A nanobody against a RelE/ParE family toxin

The starting design was a 117-residue nanobody seated against helices and a neighboring strand of its target, a type II toxin-antitoxin system RelE/ParE family toxin from Sphingobacteriaceae. All structures and binding effects here are model predictions, and experiments might show otherwise.

Target sequence: MAKRLVISKKAYTDIDKIVEFNNYRNKSKTYSEKFIKNLQKQLTLLVKHPLIGKHTDMPDTLLLVWDNYYIFYIDNEDTIEIRSIYHQRENVPFK

Starting nanobody: DVQLVESGGGVVQPGGSLRLSCVASGYKFRFFEMGWYRQAPGKEREKVAHITPGGDTTYADSAKGRFTISRDESKNTVYLQMNSLRPEDTAAYYCRANHTITLETYWGQGTLVTVSS

Modelled complex:
Amino acid sequence: MAKRLVISKKAYTDIDKIVEFNNYRNKSKTYSEKFIKNLQKQLTLLVKHPLIGKHTDMPDTLLLVWDNYYIFYIDNEDTIEIRSIYHQRENVPFK
Amino acid sequence: DVQLVESGGGVVQPGGSLRLSCVASGYKFRFFEMGWYRQAPGKEREKVAHITPGGDTTYADSAKGRFTISRDESKNTVYLQMNSLRPEDTAAYYCRANHTITLETYWGQGTLVTVSS
Repeated sequence: MAKRLVISKKAYTDIDKIVEFNNYRNKSKTYSEKFIKNLQKQLTLLVKHPLIGKHTDMPDTLLLVWDNYYIFYIDNEDTIEIRSIYHQRENVPFK
Repeated sequence: DVQLVESGGGVVQPGGSLRLSCVASGYKFRFFEMGWYRQAPGKEREKVAHITPGGDTTYADSAKGRFTISRDESKNTVYLQMNSLRPEDTAAYYCRANHTITLETYWGQGTLVTVSS
């Protein structure tokens, strides 16, 4: 039985920022539409295989490195909760 | 979670028009594909129209040229403008939202459209 995928308010904000930045930079929705589709596909895989992430210094928080992004998540009993998404060139609050 | 509330249904004569509205409550309307479905008595529920977050639309053959789906991001609302209505358009009309990332699907309670002479 696959766990339910949950997106936190912070993660929604992170995704909005990525979408808005790329729409502005590219003057097109094409990149953002592809990004959303690929993110959906990757998170479907994460739900099926929650142990593919790396442990972090933050308690209970795992890291999935995907494309140019860091995806921080929590593997709960019934849910996979996406906590934040950062571009790999950003300063992130972990080693 | 997302809640969907349809309105705008009613009784209209053939050749008339109706505008259905579906207001979505919940988080981040921009992440949802939206659609209208209908179910006439004794029939299976069928797609009428669909619109992506980017504004791309598709229509069932029975709706093309008569119905227009649109969305207003500022109001979290999707519309179905129905023109040149026919008795065979009589059905309960349902709003559908599909989350583009989680793939979860949400349905409204429906609004009844009756087209009778």

Numbering runs sequentially along each chain, without an antibody scheme. In CDR1, Y27, K28 and F31 lay against target Y12, with F31 also covering target I15 and D16. Binder K28 and R30 formed salt bridges to target D16, and R30 also reached E20. In CDR3, H99 hydrogen-bonded to target Y12, I101 sat among target I7, I15 and I36, T102 met target L5 and I7, and L103 rested on target Q40. In CDR2, the G54 backbone hydrogen-bonded to target K29, while D56 lay near the similarly charged target E33.

The first step was H99N, and the predicted interaction with the target was strengthened. Asparagine kept the hydrogen bond to target Y12 while giving up the histidine's packing, and binder I101 now touched that tyrosine. A smaller polar group may have made the same bond with less crowding. H99N became the working design.

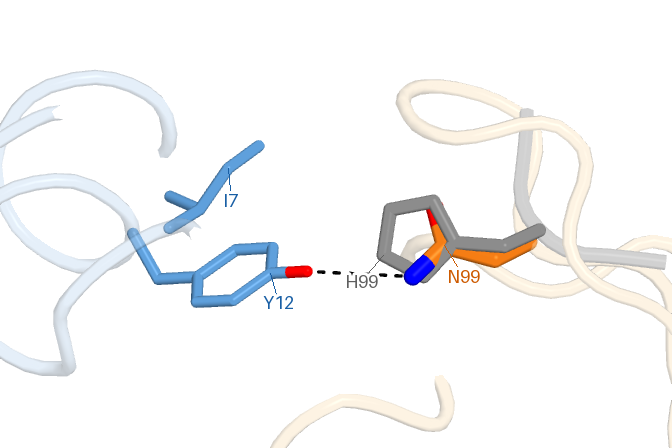
H99N near target I7 and Y12, with the old side chain gray, the new one orange and target residues blue. The close-ups each come from a single predicted structure, whose polar contacts are dashed; some don't hold up in repeat predictions, and the text doesn't count them.

Next came G54R+I101F, predicted to destabilize the complex severely. R54 lay against target E33, which glycine had only grazed. F101 reached further, to target L39, Q40 and L43, but left Y12, and binder L103 came off Q40. The ring may have been too bulky, although either substitution could have been responsible. Neither was kept.

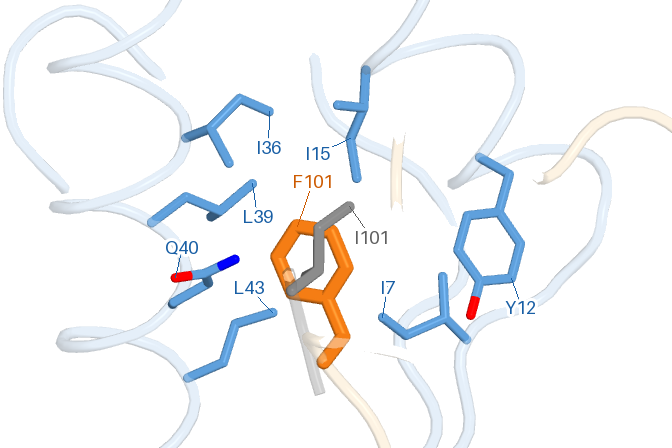
I101F among target I7, Y12, I15, I36, L39, Q40 and L43.

When F31A+L103I was modeled, the complex was greatly destabilized. The nanobody could not be placed reliably, so there were no new contacts to inspect. Alanine removed the ring that had covered target Y12, I15 and D16, a plausible cost, but the side chain facing target Q40 had changed as well.

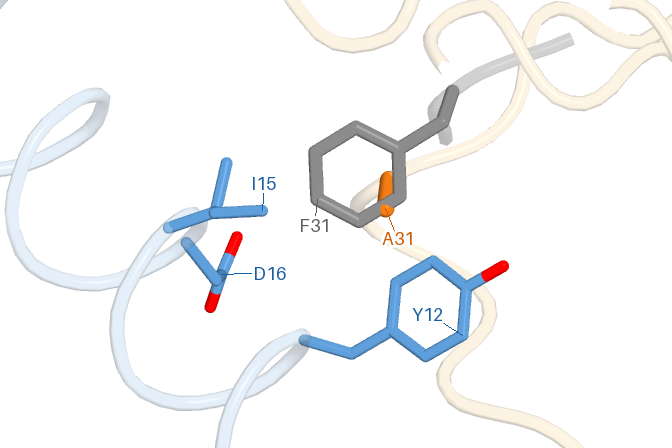
F31A beside target Y12, I15 and D16.

With L103I alone, predicted recognition of the target was poorer than in the working design. Both isomers lay against target Q40, so the contacts did not explain the loss. It was milder than in the preceding pair, which suggested that F31A had done damage of its own.

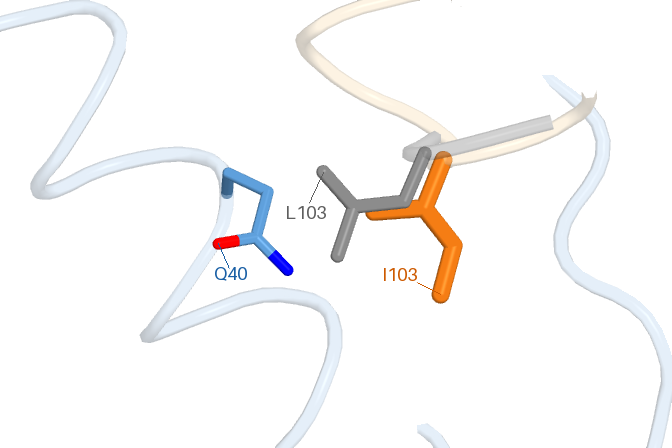
L103I beside target Q40.

In the N99V variant, the computed interaction was greatly weakened, and no dependable binding arrangement emerged. Valine is close to asparagine in size, but its side chain cannot hydrogen-bond to target Y12, and losing that bond probably mattered. N99 stayed.

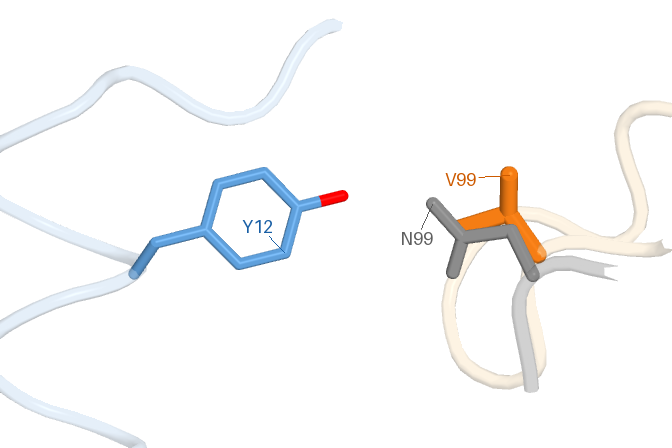
N99V beside target Y12.

F31M was predicted to destabilize the complex sharply. Phenylalanine had spread across target Y12, I15 and D16, whereas the methionine variant found no well-defined position on the target. Hydrophobicity alone apparently did not suffice here, perhaps because a flexible chain fitted less well than a flat ring.

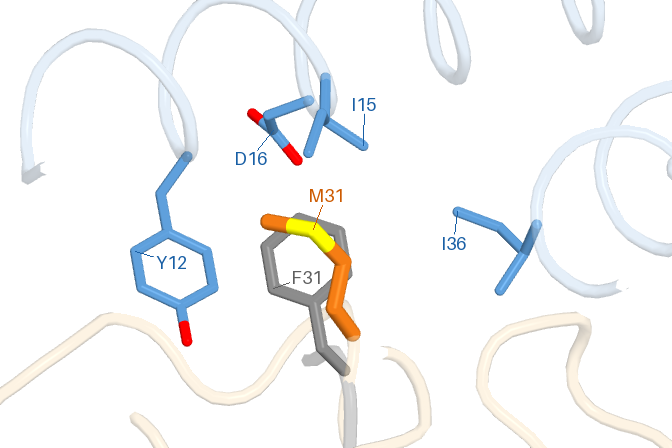
F31M near target Y12, I15, D16 and I36.

When L103Y was modeled, the complex was strongly destabilized. Tyrosine stayed against target Q40 and added a hydrogen bond to it, but binder I101 lost target Y12 and I15, and binder T102 lost target L5. The larger ring seemed to gain its bond at the expense of the rest of the loop, and leucine was retained.

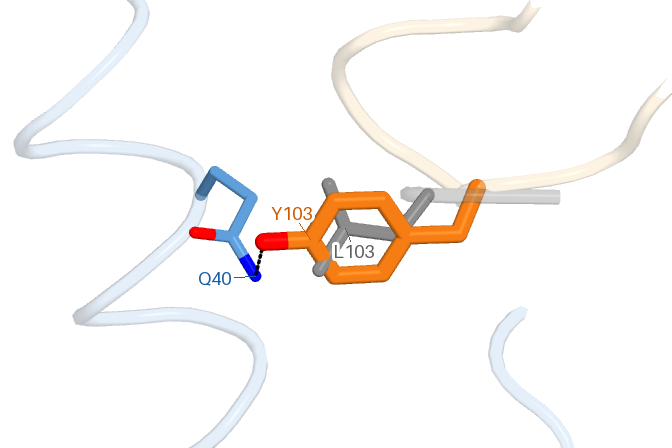
L103Y beside target Q40.

In the K28G+R30K variant, predicted recognition improved over the working design. K28, by then only resting on target Y12, gave way to a glycine that hardly reached it, while K30 preserved the salt bridges to target D16 and E20. Elsewhere, binder D1 and E104 gained salt bridges to target R4, and I101 left target Y12. A small reseating may have allowed these new charge pairs, though neither substitution could be credited alone. Both joined H99N in the working design.

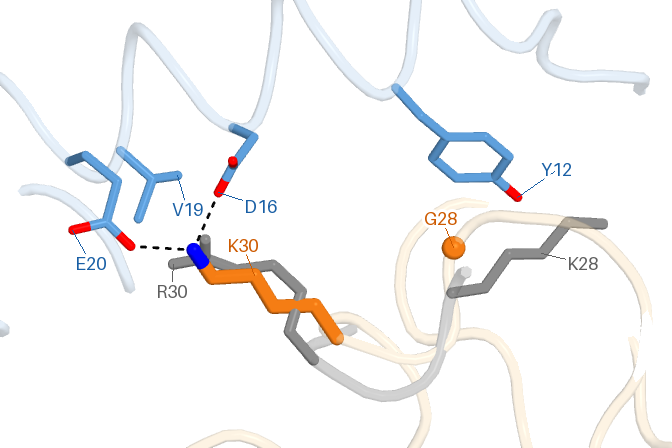
K28G+R30K near target Y12, D16, V19 and E20.

In the G28F variant, the modeled interaction was weakened. The new ring settled on target Y12, and binder I101 returned there too, but binder Y27 lost its contact with that tyrosine. Phenylalanine appeared to compete with its neighbor for the same surface.

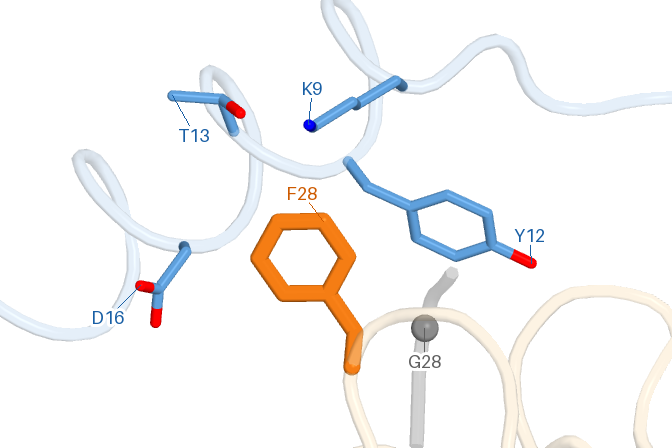
G28F near target K9, Y12, T13 and D16.

The next step, G28V, was also predicted to destabilize the complex. Valine and binder I101 both met target Y12, this time without displacing Y27, so competition could not be the whole explanation. More likely the loop benefited from glycine's small size or backbone freedom, and G28 was kept.

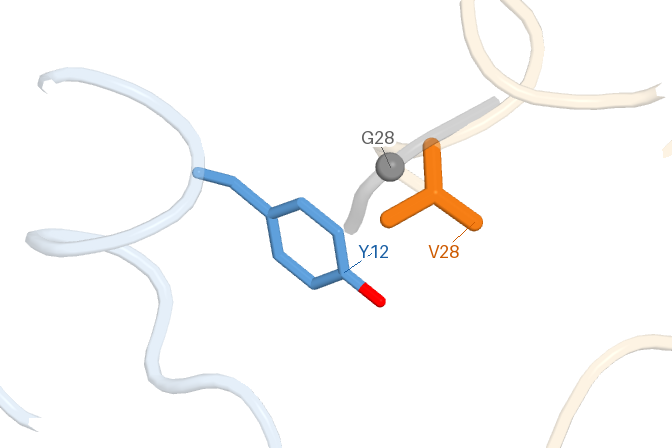
G28V beside target Y12.

When T102S was modeled, the complex was destabilized. Threonine had fitted against L5 and I7 on the target strand, which serine only brushed. The missing methyl group probably supplied useful nonpolar contact, and the return of binder I101 to target Y12 did not compensate.

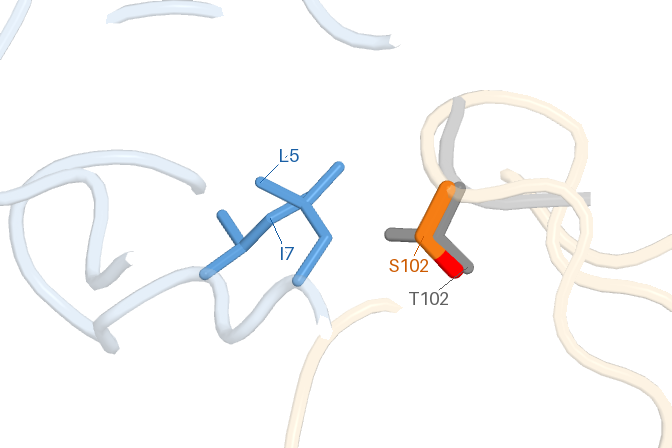
T102S beside target L5 and I7.

With I101V+L103P, predicted recognition was far poorer than in the working design. V101 held target I7 but lost I15 and I36, and P103 only skimmed target L5, Q40 and T44. Binder T102 gained a backbone hydrogen bond to Q40, while E104 lost its salt bridge to target R4. Thinner packing along CDR3 was a likely cause, although the blame could not be divided.

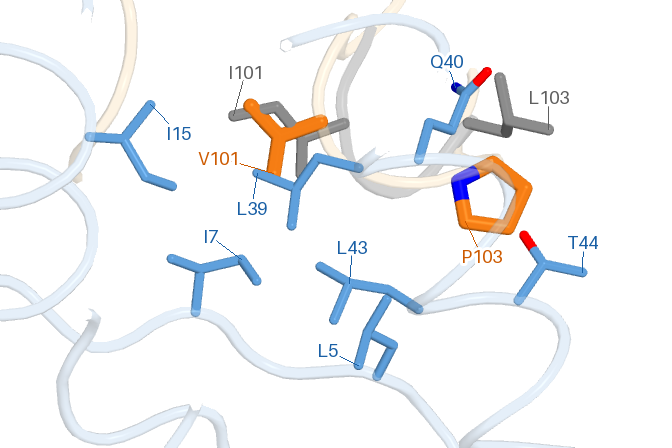
I101V+L103P among target L5, I7, I15, L39, Q40, L43 and T44.

In the G28S+I101V variant, the computed interaction was much weakened. Serine lay against target Y12, valine kept target I7 and I36 but fell short of I15, and binder D1 and E104 both lost target R4. This was consistent with preferences for glycine at 28 and isoleucine at 101, but neither substitution was tested alone.

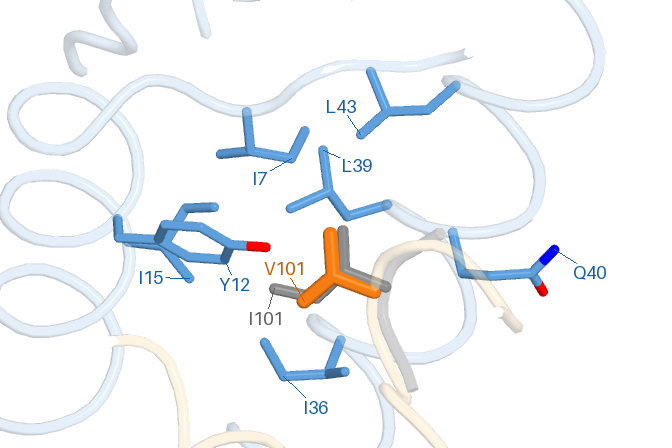
I101V among target I7, Y12, I15, I36, L39, Q40 and L43.

K30F was predicted to destabilize the complex greatly, leaving no trustworthy placement of the nanobody. Lysine had paired with target D16 and E20. An uncharged ring cannot make those salt bridges, and it presumably suited this acidic stretch of helix poorly.

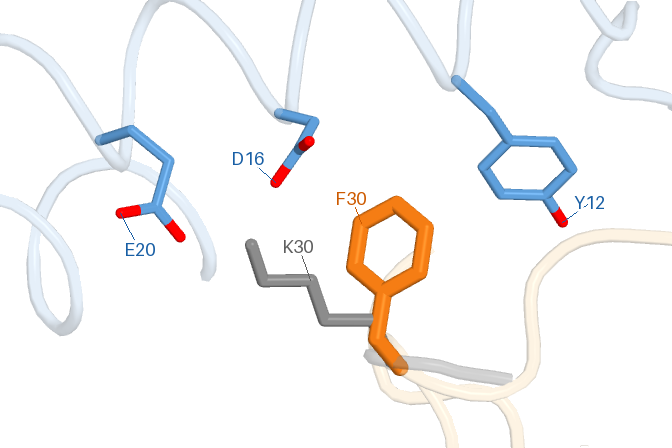
K30F, laid onto the earlier design's pose, near target Y12, D16 and E20.

When N99Q was modeled, the complex was severely destabilized. Glutamine still hydrogen-bonded to target Y12, but binder E104 lost its salt bridge to target R4. The extra methylene may have shifted CDR3, suggesting that the length of the side chain mattered along with its ability to bond.

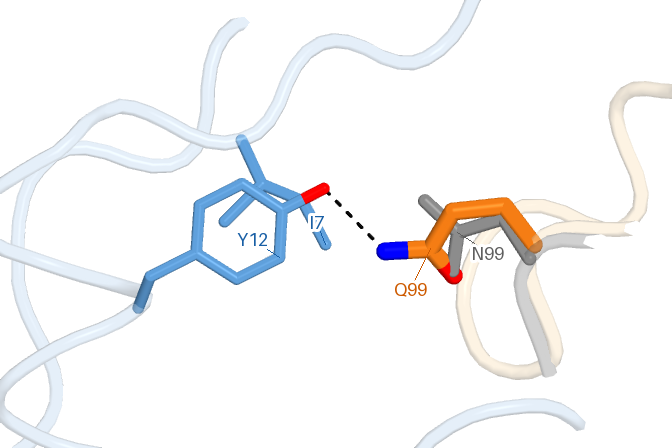
N99Q near target I7 and Y12.

In the Y27N variant, predicted recognition was about equal to that of the working design. Asparagine lay against target K9 and Y12 as tyrosine had, so the aromatic ring seemed dispensable. With no clear gain, Y27 stayed.

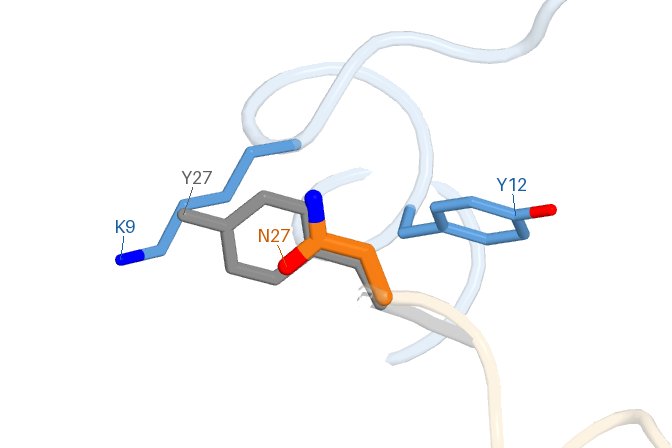
Y27N beside target K9 and Y12.

In the F31R variant, the predicted interaction was strengthened. Phenylalanine had by then been touching target Y12, I15, D16 and I36. Arginine kept Y12 and I15, exchanged I36 for V19, and formed a salt bridge with D16. Binder K30 gave up its own bridge to D16, and I101 left target I15. Arginine probably suited this boundary between nonpolar and acidic surface because its long stem could pack while its tip paired with the carboxylate, an option methionine lacked. The substitution was kept.

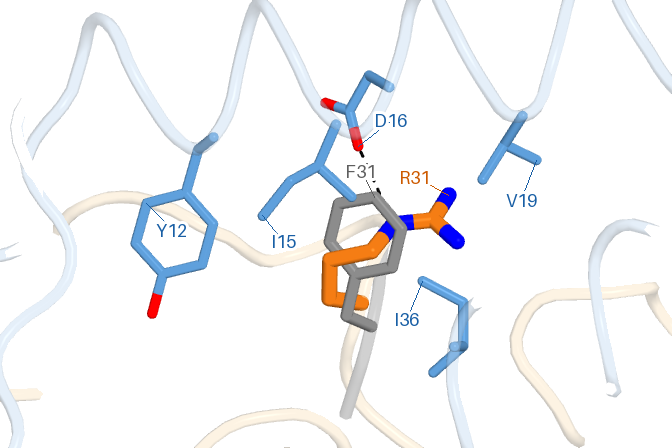
F31R among target Y12, I15, D16, V19 and I36.

The best design overall was H99N+K28G+R30K+F31R. It was predicted to bind far better than the starting nanobody, and its interface was modeled with confidence.

Final nanobody: DVQLVESGGGVVQPGGSLRLSCVASGYGFKRFEMGWYRQAPGKEREKVAHITPGGDTTYADSAKGRFTISRDESKNTVYLQMNSLRPEDTAAYYCRANNTITLETYWGQGTLVTVSS

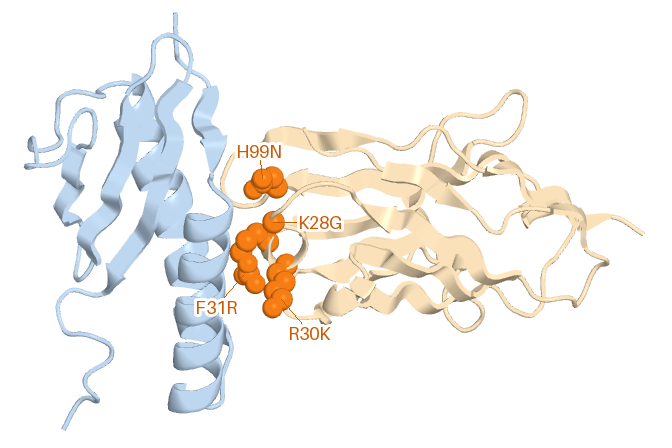
The whole final complex, with the target pale blue, the binder pale orange and side chains that differ from the start as orange spheres.

Against this target, the predictions favor positive charge in CDR1 facing the acidic helix: a lysine at binder position 30 for target E20, and an arginine at 31 that pairs with target D16 while lying across Y12, I15 and V19. They favor glycine at binder position 28, whereas 27 accepts either tyrosine or asparagine. In CDR3, they favor a short hydrogen-bonding asparagine at 99 for target Y12, threonine at 102 for target L5 and I7, and leucine at 103 for target Q40. Isoleucine at 101 appears to suit target I7 and I36, though it was only ever changed alongside another residue. Binder D1 and E104 are probably best kept within reach of target R4.

The predictions argue against an uncharged ring at binder position 30, methionine or probably alanine at 31, added bulk at 28, a nonpolar or longer side chain at 99, and trimming or reshaping 101 to 103. An added contact is not enough to recommend a substitution, especially when neighboring residues lose theirs.